Scientist: The target is a rhodanese domain from Romboutsia, and the site is a largely hydrophobic surface of helices and a loop.

The target sequence is: MYIKLEDIKDEVTIDVRSKEEFEKMPLFKYNVPVIDEKDHKLLKKYIMIAFPIILIGLIKNRKNIKRDLLRLSNNKEKTIVLGCSQGRLRSPIVAFYSRCLGIDTKILEGGIKQYFKPVKKGIKKWFSI

The starting minibinder, 68 residues long, is: HDEEEEEEMKKAKKMYNKLMKKVKKKLKKLVKKLKKGEDVDEDEVKDVIASIKTTAKYGKKMEKLFNQ

The predicted pose of the binder on its target:
Amino acid sequence: MYIKLEDIKDEVTIDVRSKEEFEKMPLFKYNVPVIDEKDHKLLKKYIMIAFPIILIGLIKNRKNIKRDLLRLSNNKEKTIVLGCSQGRLRSPIVAFYSRCLGIDTKILEGGIKQYFKPVKKGIKKWFSI
Amino acid sequence: HDEEEEEEMKKAKKMYNKLMKKVKKKLKKLVKKLKKGEDVDEDEVKDVIASIKTTAKYGKKMEKLFNQ
């Protein structure tokens, strides 16, 4: 189930992007990266096979992800909202696993990046949000 | 030159598809274990990662040939 940012109320918000991405664009409260920094670099280099890279990252990091998702959802009592850059791959893949764990899980519609405008080279950010 | 590049593309695509099929089979087994909560062998994970990297090399080759 996809949810818009303005409709998030009591759900726990979790960014599944890399730590670096989370710190640069801290829209959500918590960070649980699906892939580590090495695999994130591999993903950027070979975007055409992103799905296998993210999926193996999930499998590789499954224990850490399970621990963090159960802790942040208060042992499945709270609904979580997962976010990635555009909502296309990382958050749906983590949502699949989260639902296998029995956690009520939503995905941020359109991803996190849409709320942070790119800065054009040599031009400061304008009155865009 | 153009015909030689078309043959290189065909060979790269054939190898990419073969390797991706193997990657998909290995990932399917691991995903099945993930769904059941079973332990996943770290050696199997390393094998899949190596296969993904090899497959990516052929994918990158196809991308270069397509753009040039």

How do they meet?

Colleague: The binder's two helices cover a strip running from target Tyr46 and Ile49, through Pro52, Ile56 and Ile59, to Arg62, Phe96 and Tyr97. All structures and outcomes here come from computation, with no experiment behind them.

Scientist: What happens with I52V, K57A and K60H together?

Colleague: That variant is expected to be a much weaker binder. In the starting binder, Ile52 rests on target Pro52 and Ile56, Lys60 lies against target Tyr46, and Lys57 has no lasting partner. The variant cannot be placed reliably, so lost packing is only a possible cause.

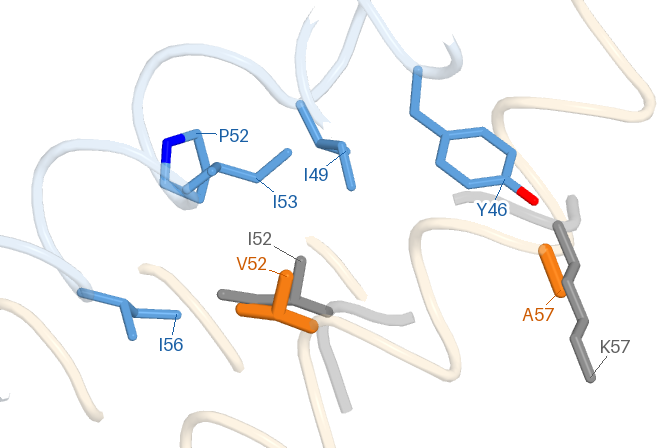
I52V and K57A near target Tyr46, Pro52 and Ile56, with old side chains gray, new ones orange and target residues blue. These views use one predicted model apiece and draw its polar contacts as dashes; only those that persist from model to model count as bonds in the text.

Scientist: And K57M alone?

Colleague: Predicted binding is essentially unchanged. Neither side chain holds a contact with the target. Binder Glu42 gains a salt bridge to target Arg62, but the starting design remains the running best.

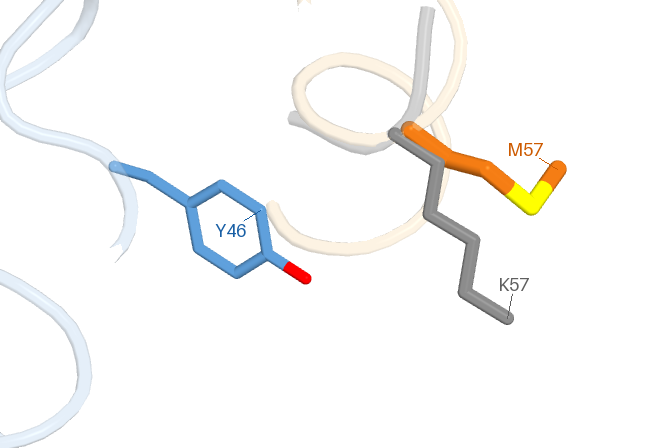
K57M near target Tyr46.

Scientist: What about L30K, E38F and G59Y?

Colleague: They are predicted to destabilize the complex severely, leaving no dependable pose. Binder Leu30 normally covers target Ile59, while binder Glu38 and Gly59 graze target Arg62 and Met48, respectively. A charge against isoleucine is plausibly costly, though this variant doesn't isolate it.

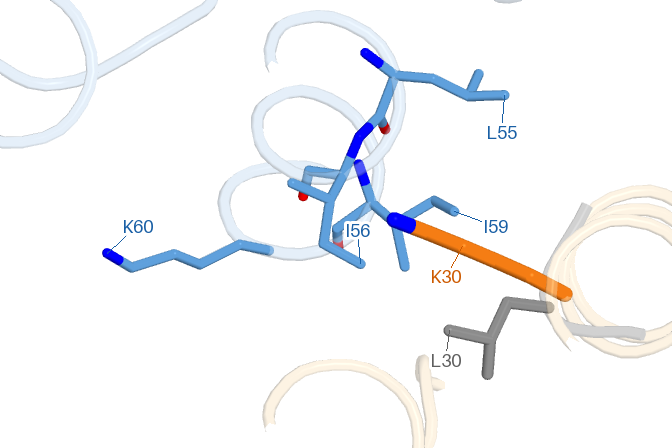
L30K overlaid on the earlier pose, near target Leu55, Ile56 and Ile59.

Scientist: What does V40A do?

Colleague: It is predicted to impair binding sharply. Val40, in the loop between the binder's helices, sits against target Ile59 and Arg62. With alanine no clear docking emerges, suggesting that a methyl group is too small to support this end of the interface.

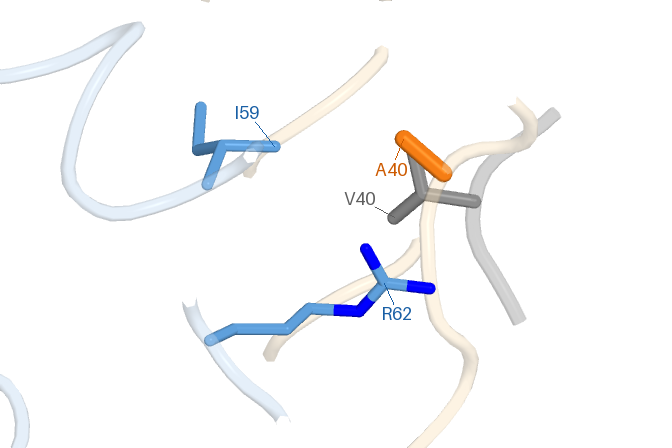
V40A overlaid on the earlier pose, beside target Ile59 and Arg62.

Scientist: And E38F by itself?

Colleague: A much weaker binder is expected, with no trustworthy pose. Binder Glu38 only brushes target Arg62, so the contacts explain little. The loop may prefer a hydrated, negative side chain near that arginine to an aromatic ring.

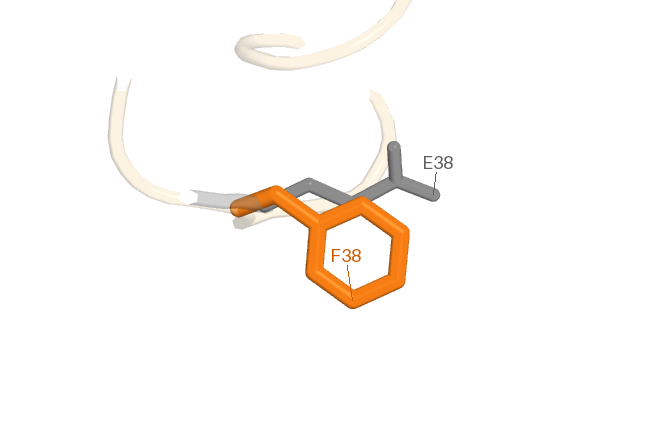
E38F overlaid on the earlier pose, with no target residue close enough to draw.

Scientist: How do Y16F, V23K and V48N fare?

Colleague: They are predicted to destabilize the complex greatly. Beforehand, binder Tyr16 meets target Ile49, binder Val48 meets target Ile56, and binder Val23 skims target Pro52. Afterward the placement is uncertain. Polar groups facing that hydrophobic strip could lose water without gaining partners.

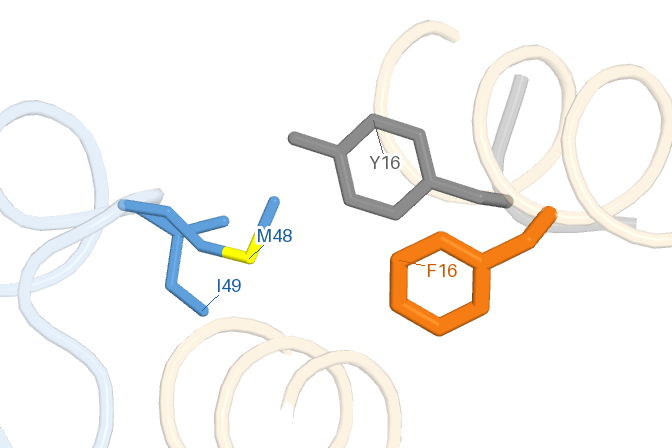
Y16F overlaid on the earlier pose, beside target Met48 and Ile49.

Scientist: What about M20K, I49F and I52V?

Colleague: Binding is predicted to be badly impaired, again without a reliable pose. Binder Met20 originally contacts target Ile49, and both binder isoleucines contact target Ile56. Added charge, added bulk and a shortened side chain could each disturb that fit.

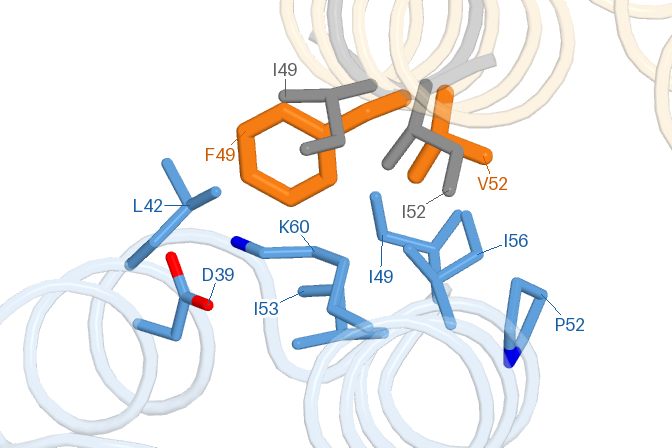
I52V and I49F near target Pro52, Ile53 and Ile56.

Scientist: And I49A?

Colleague: This is predicted to improve binding, and it becomes the running best. Binder Ala49 only grazes target Ile56, where isoleucine presses against it, so the smaller residue may let the second helix settle more comfortably. Binder Val40 loses target Ile59, and binder Glu42 pairs with target Arg62. That salt bridge also appears with K57M, so it is unlikely to explain the gain alone.

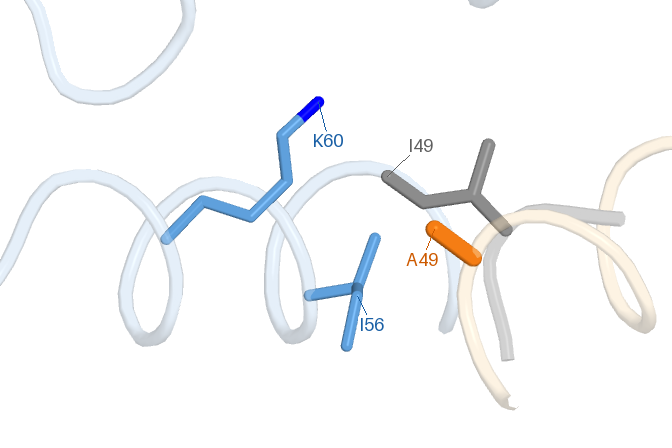
I49A beside target Ile56 and Lys60.

Scientist: With Ala49 in the binder, what does Y16Q do?

Colleague: The variant is expected to be a far weaker binder. Glutamine loses the tyrosine's contact with target Ile49, and binder Ala56 loses that partner too. A broad ring probably covers this nonpolar loop better than a flexible amide.

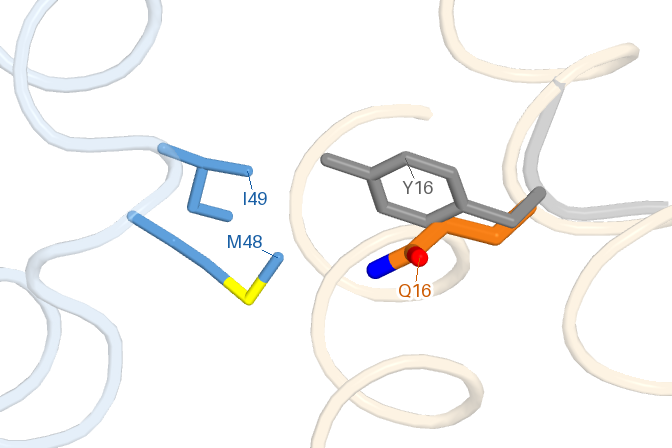
Y16Q near target Met48 and Ile49.

Scientist: What about G59L?

Colleague: It is predicted to stabilize the complex and is carried forward. Glycine scarcely reaches target Met48, whereas leucine nestles against target Tyr46, Met48 and Ile49, apparently filling vacant hydrophobic space. Binder Glu63 gains a hydrogen bond to target Tyr46. Binder Ala56 and Lys60 leave that tyrosine, and Ala56 also trades target Ile49 for Leu42.

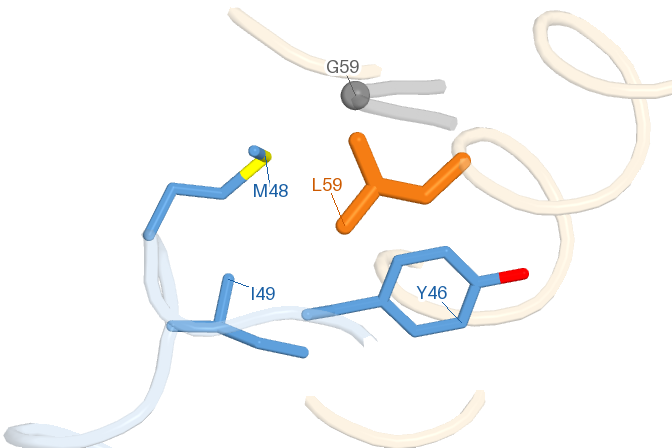
G59L beside target Tyr46, Met48 and Ile49.

Scientist: And K26M?

Colleague: No real change in binding is predicted, so it isn't kept. Neither lysine nor methionine at this first-helix position engages the target consistently.

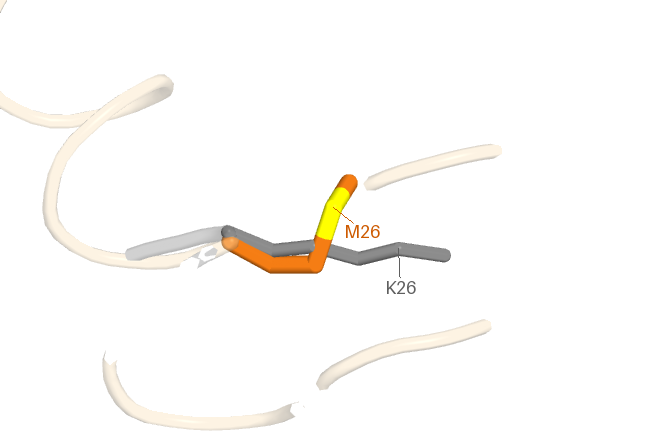
K26M, with no target residue close enough to draw.

Scientist: How about K53P, L59K and K61I?

Colleague: Together they are predicted to impair binding severely, and no clear pose remains. In the running best, Lys53 forms a salt bridge with target Asp39, Leu59 covers the target loop, and Lys61 has no steady partner. Proline removes a charge and may break the helix, while lysine puts a charge against a hydrophobic patch.

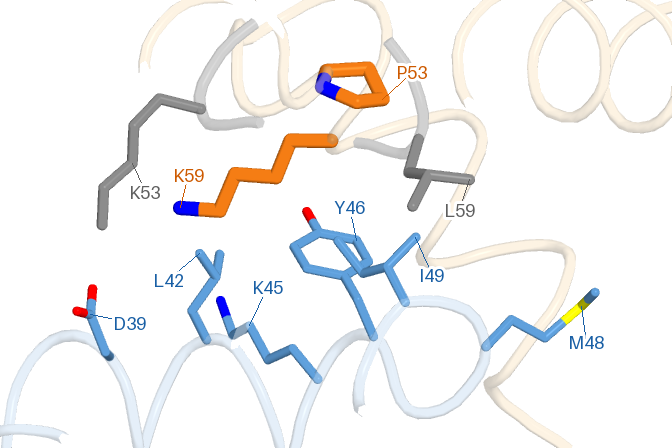
L59K and K53P near target Asp39, Tyr46, Met48 and Ile49.

Scientist: What do V23L, L34I and E63L give?

Colleague: A much weaker binder is expected. Binder Leu34 reaches target Leu58, Arg62 and Tyr97, but isoleucine keeps only Tyr97. Replacing binder Glu63 removes a salt bridge to target Lys45 and the hydrogen bond to target Tyr46. These losses seem to outweigh new packing, including binder Leu23 against target Pro52.

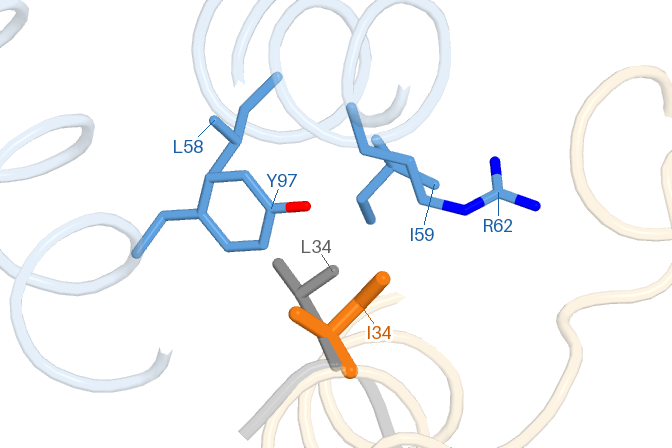
L34I near target Leu58, Arg62 and Tyr97.

Scientist: And V40I, T55L and F66A?

Colleague: They are predicted to improve binding, and all three join the running best. Binder Ile40 keeps target Arg62 and regains target Ile59. Binder Leu55 lies against target Ile49, which threonine hardly reaches, while binder position 66 has no steady contact either way. Binder Tyr16 also picks up target Met48. Fuller hydrophobic coverage is a reasonable explanation, but no single mutation can take the credit.

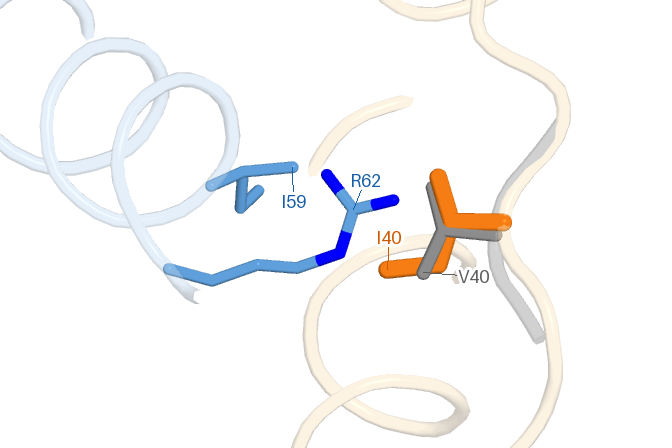
V40I beside target Ile59 and Arg62.

Scientist: What about L34A, L55R and L59H?

Colleague: The complex is predicted to be strongly destabilized. The binder adopts a different pose, with its Ala34 on target Ile56, Ile59 and Lys60 instead of Leu58, Arg62 and Tyr97. Binder Arg55 and His59 lose the leucines' hold on the target loop. Removing hydrophobic anchors at both ends probably lets the binder slip.

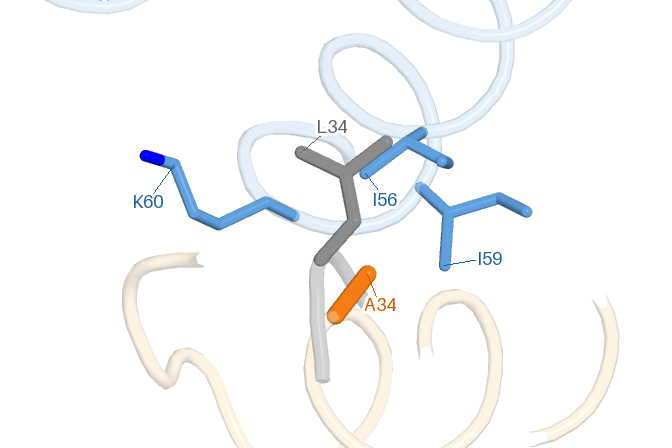
L34A near target Ile56, Ile59 and Lys60, with the old binder overlaid on the new pose.

Scientist: How do K35R, I52M and L55I compare?

Colleague: Binding is expected to stay about the same, and the running best stands. Binder Arg35 retains target Phe96 and Cys100. Binder Met52 adds target Ile49 to Pro52 and Ile56, while binder Ile55 largely withdraws from that Ile49. These shifts, with gains and losses elsewhere, may cancel out.

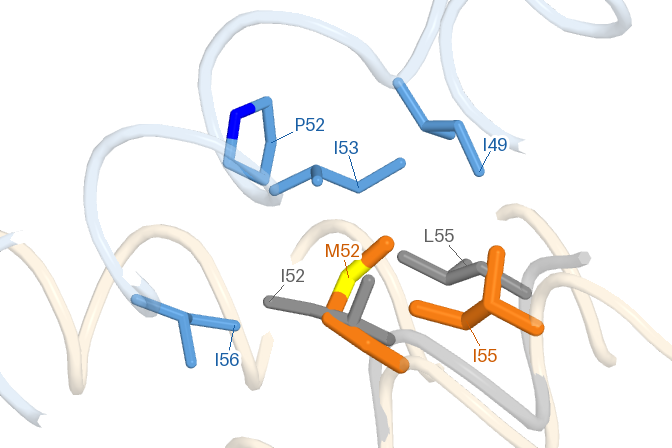
I52M and L55I near target Ile49, Pro52 and Ile56.

Scientist: And V31E, L34W and E63Q?

Colleague: They are predicted to impair binding greatly. Binder Val31 sits on target Leu55 and Phe96, whereas glutamate merely brushes Phe96, and its charge probably suits that surface poorly. Binder Trp34 keeps the leucine's partners and adds target Ile59, which binder Ile40 loses, possibly through crowding. Binder Gln63 touches target Tyr46 without the hydrogen bond.

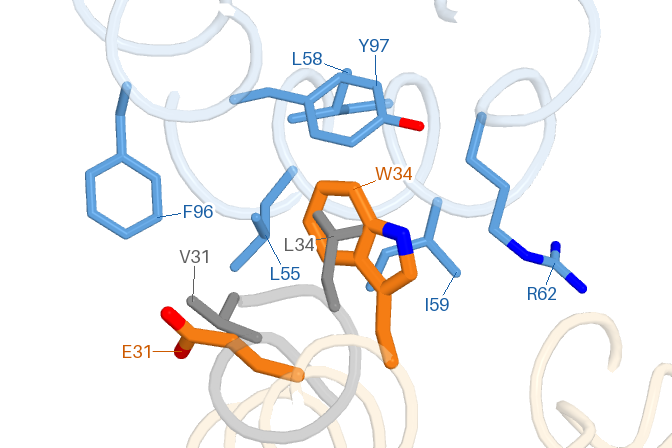
L34W and V31E near target Leu55, Ile59, Phe96 and Tyr97.

Scientist: Which design is best overall?

Colleague: The one carrying V40I, I49A, T55L, G59L and F66A. It is expected to be a far stronger binder than the start, with a confidently modelled interface.

Its sequence is: HDEEEEEEMKKAKKMYNKLMKKVKKKLKKLVKKLKKGEDIDEDEVKDVAASIKTLAKYLKKMEKLANQ

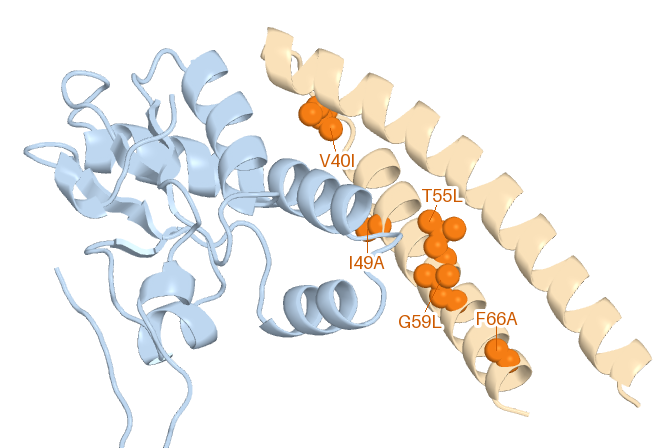
The whole final complex, with the target pale blue, the binder pale orange and side chains that differ from the start as orange spheres.

Scientist: So what does this target want from a binder?

Colleague: The predictions favor well-fitted hydrophobic coverage along the whole strip. At one end, binder Tyr16, Leu55 and Leu59 cover the target loop of Tyr46, Met48 and Ile49. In the middle, binder Leu27, Val48 and Ile52 surround target Ile56, with a small alanine preferred to isoleucine at binder position 49. At the other end, binder Leu30, Val31, Leu34 and Ile40 supply aliphatic packing around target Ile59, Arg62, Phe96 and Tyr97. Polar partners sit at the edges, pairing binder Glu42 with target Arg62 and binder Glu63 with target Tyr46.

In the binder, the predictions argue most directly against glutamine at 16, phenylalanine at 38 and alanine at 40. Less certainly, because those mutations come in groups, they disfavor charges facing the hydrophobic strip, proline in the second helix, and replacing Leu34 or Glu63.